# Nanobody substitutions against an RNA-binding protein

The target is an RNA-binding protein with the sequence: MTERVLQVAVEQQYFHAMLSGEKTEEYREANQYWTRRLDGREFDKVVITLGYPSKTDMKRRLEMPFTGISRKTIRHPHFGEKDLEVFAINIAPREQWTHDPALTHKKA

The starting nanobody, numbered sequentially along its chain, is: DVQLVESGGGLVQPGGSLRLSCAASGDTSGIYYMGWYRQAPGKQRELVATILSRTSTRYADSVKGRFTISRDNAKNTVYLQMNSLRPEDTAVYYCNAETYLSDVELDRYWGQGTLVTVSS

Backbone model:
């Protein structure tokens, strides 16, 4: 059985906003780097990491079904009035997650 | 493409031992990472042990000191030696391998699983 996985790292504020349900999309600038990686691509799963944790640190990982990427234009709140084109990676509702760090067991 | 086949599961009493095997076949040259996961009924799949680049191993806290992961590169086979088994170790055990396609994309391979039941 094979899964194609999109794995992206985020900073603490965005990781916690996903846990709370406040953040339902993760943005990447639609530059050449991200266009090559995301544009027109389909995946089976999305994994969100808090920074770059070791493979055994399951408390710093979210895993969910891939439910889409869209293109959007957003206004950057801290750098003035310029519009920014982004890829918006959908963050699935928490009830659909296949790994939830709050449910990580201390003992099997 | 990579195929993984687990074996070695079964019924064992508490305190007993089992050795799981995972044979990898197909295009195995790109595999950097292999590991064992397990899933008990009604629970999410959890990481048990990983082996990276032949000698680097890591373990979940719940199995440290009891389980040992090892690799025989000549046979493309990864093993999980499970000692001092407890009822909470009961689960389907899955072998896993990963290959990176880029810094944000990977293929994840799973075996079909092998059932371990620890019960008196």
């Amino acid at each position: 059985m094979t899964e194609r996985v999109l794995q992206v790292a985020v900073e603490q504020q965005y990781f916690h906003a996903m846990l709370s349900g406040e953040k339902t999309e993760e943005y990447r600038e639609a530059n050449q780097y991200w266009t090559r990686r995301l544009d027109g691509r389909e995946f089976d799963k999305v994994v969100i990491t808090l920074g770059y944790p070791s493979k055994t640190d399951m408390k710093r990982r979210l895993e969910m079904p891939f439910t889409g990427i869209s293109r959007k234009t957003i206004r950057h709140p801290h750098f003035g009035e310029k519009d920014l084109e982004v890829f918006a990676i959908n963050i699935a509702p928490r009830e659909q997650w296949t790994h939830d760090p709050a449910l990580t067991h201390k003992k099997a | 493409d990579v195929q993984l086949v687990e074996s070695g599961g079964g019924l064992v009493q508490p305190g007993g031992s089992l050795r799981l095997s995972c044979a990898a076949s197909g295009d195995t040259s790109g595999i950097y990472y292999m590991g064992w996961y397990r899933q008990a009924p009604g629970k999410q799949r959890e990481l048990v042990a990983t082996i990276l680049s032949r000698t680097s191993t890591r373990y979940a806290d719940s199995v440290k000191g009891r389980f040992t992961i090892s690799r025989d590169n000549a046979k493309n086979t990864v093993y999980l030696q499970m000692n001092s088994l407890r009822p909470e170790d009961t689960a389907v055990y899955y072998c896993n391998a990963e290959t990176y396609l880029s810094d944000v994309e990977l293929d994840r391979y799973w075996g079909q699983g092998t059932l371990v039941t620890v019960s008196s």

All structures and effects on binding described here come from computational prediction, not from laboratory measurement.

## CDR3 along the target's first strand

R108N, in CDR3, is predicted to impair binding severely. The binder's Arg108 forms backbone hydrogen bonding with target Glu3, lies against Val5 and makes salt bridges to Glu3 and Glu63. Asparagine is short and uncharged, so it probably cannot serve this acidic patch, although the mutant's placement is too uncertain to assign new contacts. The starting design remains the incumbent, the best design so far.

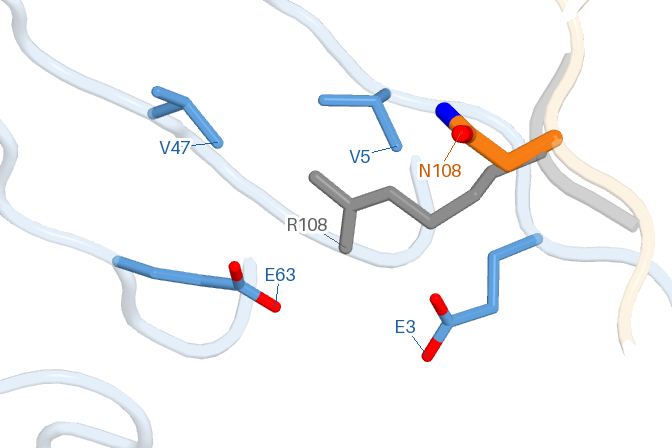
R108N is laid onto the earlier pose near target Glu3, Val5 and Glu63, with the old side chain gray, the new one orange and target residues blue. In every panel, a dashed line is a polar contact in that particular model; the description keeps to bonds found in a majority of the models.

Together, the CDR3 substitutions Y100E and E105G are predicted to diminish binding sharply. Position 100 has no stable target contact either way. Glu105, however, rests on target Arg4 and Phe43 and pairs its charge with Arg4 and Arg41, whereas glycine only grazes Val5. Nearby binder residues also lose contacts with target Arg4, Leu6 and Tyr33. Removing the glutamate is a plausible cause, but the pair cannot be separated, and both are dropped.

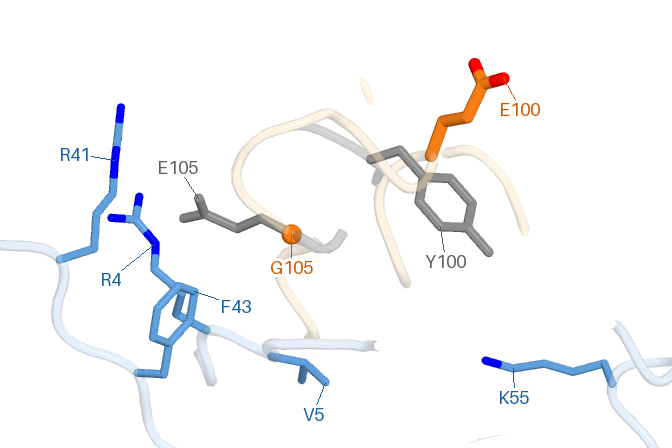
E105G and Y100E are shown with target Arg4, Arg41 and Phe43.

A large drop in predicted binding follows L106A. Alanine keeps the backbone hydrogen bond to target Val5 but loses leucine's packing against that residue. The pose shifts, and the binder's Gln44 and Val104 give up contacts with target His99 and Val8, respectively. Backbone pairing apparently needs a substantial side chain to support it here, and the incumbent stands.

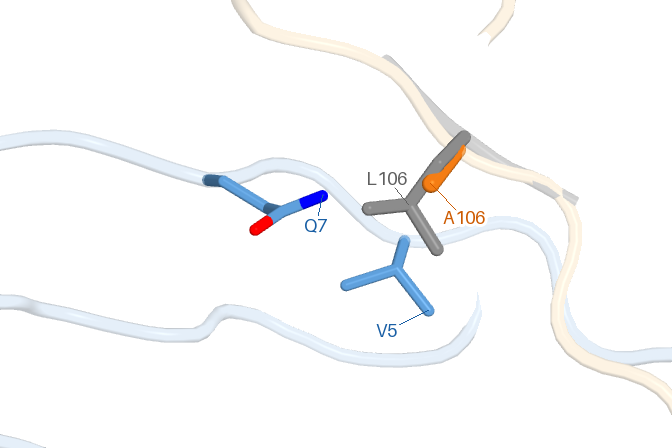
L106A is shown beside target Val5 and Gln7.

L106Y is predicted to improve binding. Tyrosine preserves both the hydrogen bond and the packing at target Val5 and extends to Gln7, although the binder's Val104 loses touch with Val8. Taken with the alanine result, this suggests that covering more of the strand's surface helps. The mutant becomes the incumbent.

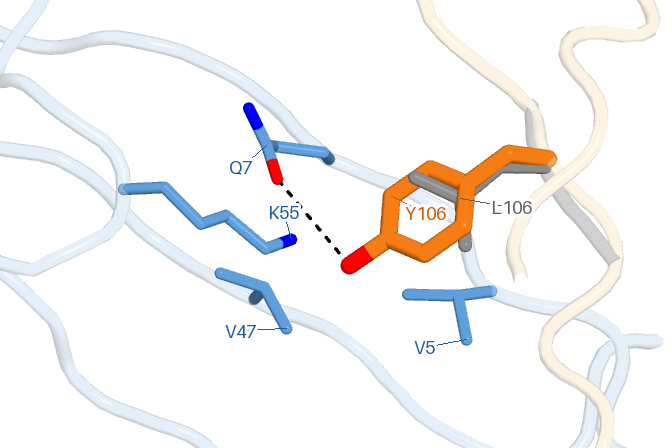
L106Y is shown with target Val5, Gln7, Val47 and Lys55.

At the next position, D107L is predicted to boost binding. Asp107 lies against target Thr2 and Arg4 and forms a salt bridge with the arginine. Leucine retains only the packing on Arg4, and the binder's Leu101 loses its own contact there. These losses do not explain the gain, though leucine may suit the hydrocarbon stem of an arginine whose charge already has a partner in the binder's Glu105. Leu107 is carried forward.

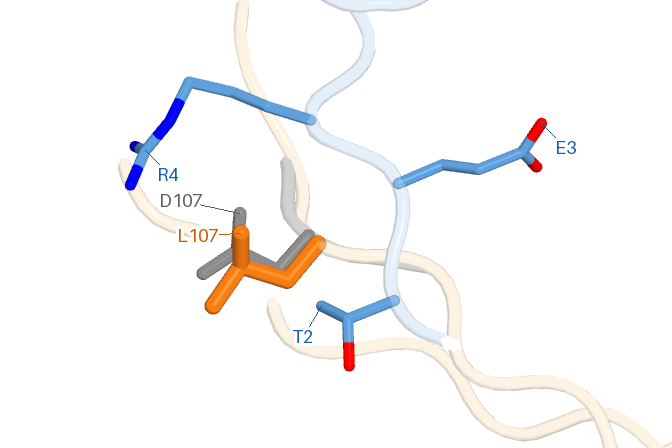
D107L is shown against target Thr2, Glu3 and Arg4.

## The helix contact and the periphery

D103E, in CDR3, leaves predicted binding about the same. Asp103 hydrogen-bonds to and rests against target Tyr33, and forms a salt bridge with Arg37, both helical residues. The longer glutamate keeps the salt bridge but loses the tyrosine contacts, which therefore seem dispensable. The incumbent retains aspartate.

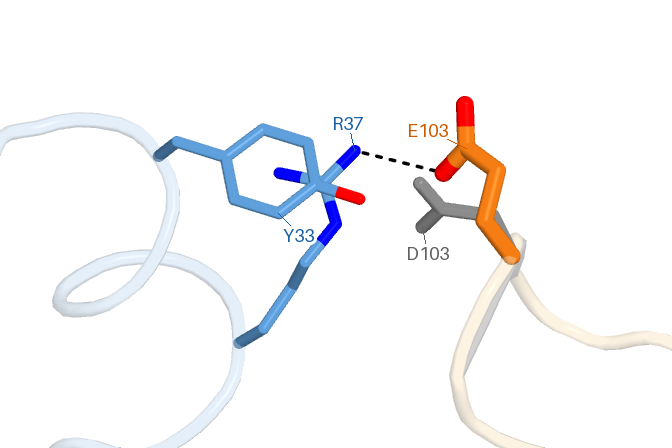
D103E is shown near target Tyr33 and Arg37.

No appreciable change in binding is predicted for T55G in CDR2. Neither threonine nor glycine makes a lasting contact with the target, consistent with a position outside the interface. The substitution is not kept.

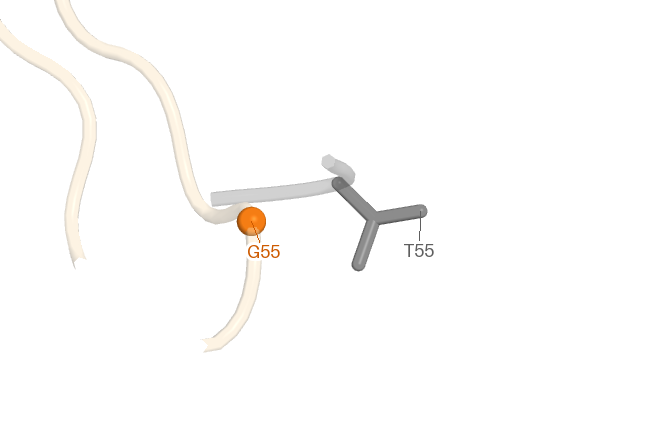
T55G is shown with the old binder laid onto the new pose and no target residue close enough to draw.

Combining Y59V in CDR2 with Y100R in CDR3 is predicted to improve binding. Tyr59 only brushes target Thr56, valine has no stable contact, and position 100 has none before or after. The binder's Leu107 does regain packing against target Thr2, but the contacts offer no clear explanation, and neither substitution can be credited alone. Both enter the incumbent.

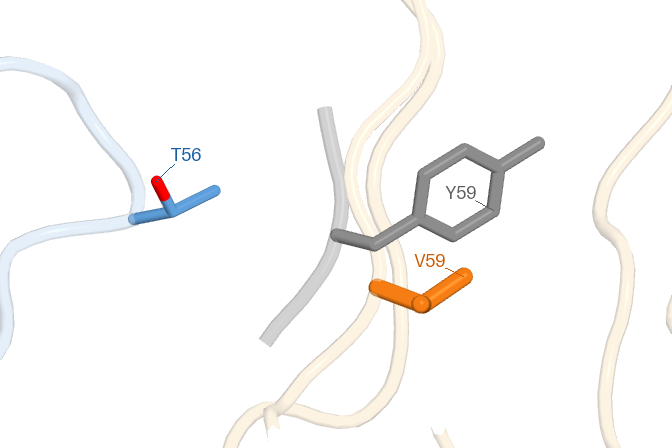
Y59V is shown near target Thr56.

T28V, in CDR1, is predicted to leave binding essentially unchanged. Neither side chain engages the target. Elsewhere, packing lapses between binder Gln44 and target Leu103, and between binder Leu107 and target Thr2, at no evident cost. Threonine stays.

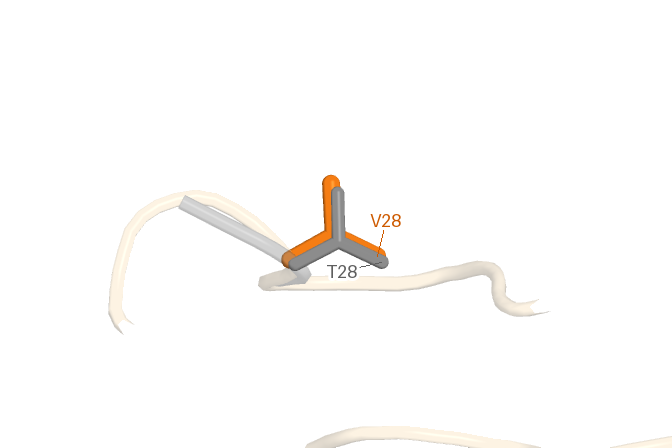
T28V is shown with no target residue close enough to draw.

Applied to the updated incumbent, D103E again has little predicted effect on binding. Glutamate once more holds the salt bridge to target Arg37 and releases target Tyr33. The binder's Trp110 gains packing on target Met1 while Leu107 loses Thr2. The mutant is set aside.

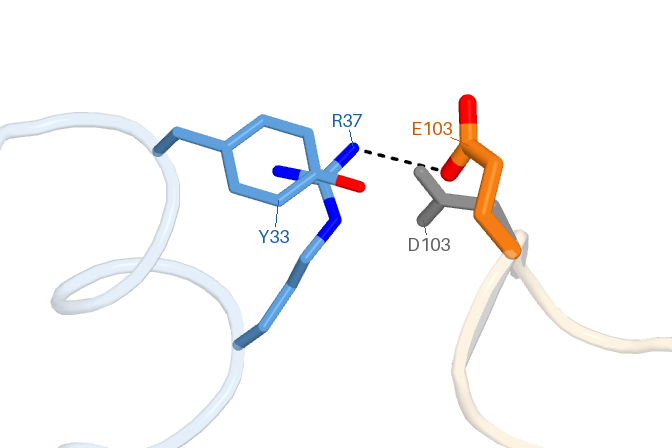
D103E is shown in the updated design with target Tyr33 and Arg37.

Predicted binding also holds level with L52A in CDR2. Neither leucine nor alanine touches the target consistently, so the lost bulk probably matters little. The same exchange of a Thr2 contact for a Met1 contact appears at the target's N-terminus, and the incumbent is unchanged.

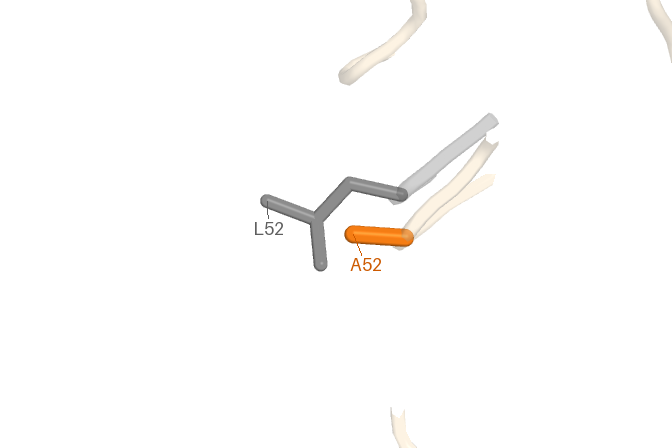
L52A is shown with no target residue near enough to be drawn.

## CDR1 and CDR3 around the target's basic residues

Y33F, in the binder's CDR1, is predicted neither to improve nor to impair binding. Phenylalanine lies against target Lys55 as tyrosine does, suggesting that the hydroxyl adds little. Binder Leu107 again slips from target Thr2. Tyrosine is retained.

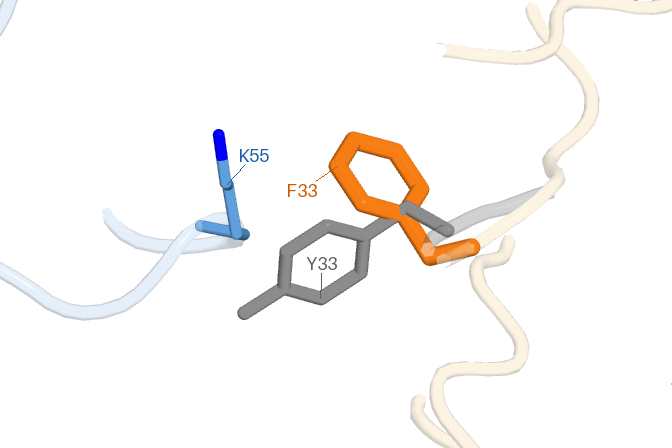
Y33F is shown against target Lys55.

With D103Y, binding is expected to stay about the same. Tyrosine gives up the salt bridge to target Arg37 and the hydrogen bond to target Tyr33, making only glancing contact with the target's Tyr33 and Tyr52. Even the charge at position 103 thus appears optional. The Thr2-to-Met1 exchange recurs, and Asp103 stays.

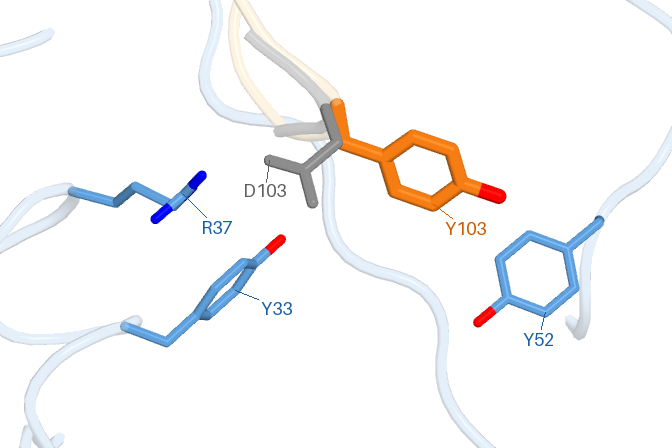
D103Y is shown with target Tyr33, Arg37 and Tyr52.

Y33Q makes no clear difference to predicted binding. Glutamine still rests on target Lys55, so this contact does not seem to require an aromatic ring. The binder's Thr50 loses its packing on target Thr56, and the mutant is not adopted.

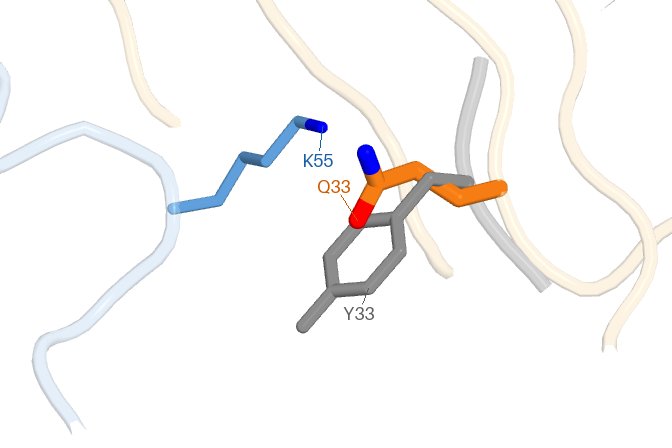
Y33Q is shown beside target Lys55.

Enlarging the same residue through Y33W is likewise predicted to be neutral for binding. Tryptophan meets target Lys55 without finding another partner, and the Thr2-to-Met1 exchange appears again. The site seems to accept medium and large side chains about equally, and the incumbent keeps tyrosine.

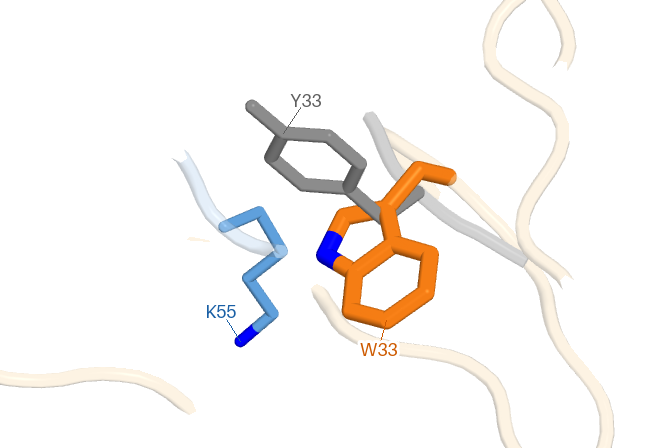
Y33W is shown next to target Lys55.

L107R, in CDR3, is predicted neither to boost nor to diminish binding. Leucine's packing on target Thr2 and Arg4 gives way to faint contacts with Thr2, Glu3 and Arg4. The binder's Glu105 loses its packing and salt bridge with Arg4, while Trp110 gains target Met1. Since arginine performs about as well as leucine, the earlier gain may owe more to removing aspartate than to hydrophobic packing. Leucine is kept.

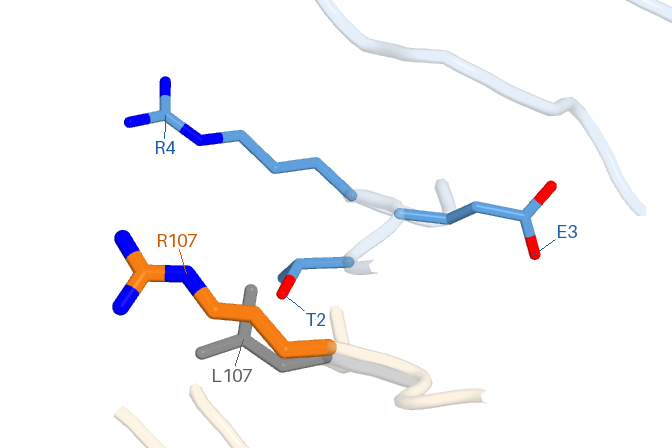
L107R is shown with target Thr2, Glu3 and Arg4.

The CDR3 pair L101F and E105I is predicted to impair binding. Position 101 only skims target Arg4 with either side chain. Isoleucine at 105 keeps the packing on target Phe43 and adds Arg37, but leaves Arg4 and cannot form glutamate's salt bridges to Arg4 and Arg41. The Thr2-to-Met1 exchange also recurs. The missing charge is a likely cause, though a contribution from L101F cannot be excluded, and neither substitution is kept.

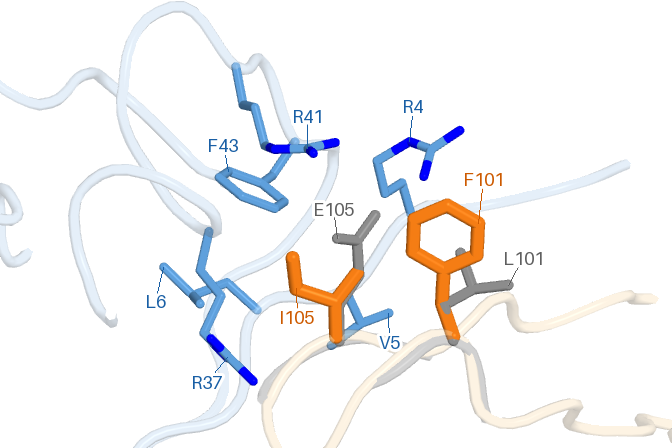
E105I and L101F are shown with target Arg4, Arg37, Arg41 and Phe43.

## The whole interface

The best design carries Y59V, Y100R, L106Y and D107L. Its complex is modelled with confidence, and it is predicted to bind far better than the starting nanobody.

Its sequence is: DVQLVESGGGLVQPGGSLRLSCAASGDTSGIYYMGWYRQAPGKQRELVATILSRTSTRVADSVKGRFTISRDNAKNTVYLQMNSLRPEDTAVYYCNAETRLSDVEYLRYWGQGTLVTVSS

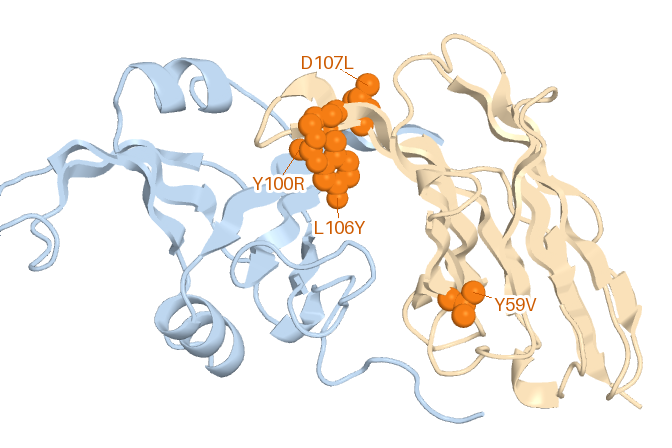
The complete complex shows the target in pale blue, the binder in pale orange and the side chains that differ from the start as orange spheres.

The predictions favor a binder that pairs with the target's first strand, with the backbones of Val104, Tyr106, Arg108 and Trp110 hydrogen-bonding to target Gln7, Val5, Glu3 and Met1, respectively. Along this stretch, they favor arginine at 108 for target Glu3 and Glu63, and a large side chain at 106, with tyrosine the best tried, to cover Val5 and Gln7. Glutamate at 105, facing target Arg4, Arg41 and Phe43, also appears preferred, although it was only replaced alongside other substitutions. Position 107 does better with leucine than with aspartate and tolerates arginine.

Binder positions 33 and 103 touch the target but accept varied chemistry, while 28, 52 and 55 show no preference among the residues tried. Val59 and Arg100 are supported only as a pair. Other contacts remain untested, including binder Val104 against target Leu6, Trp34 and Arg37, Glu98 with Lys55, and framework Leu47 against Thr56 and Met58. The predictions argue against a short neutral residue at 108, a small one at 106 and, less certainly, removal of the acid at 105.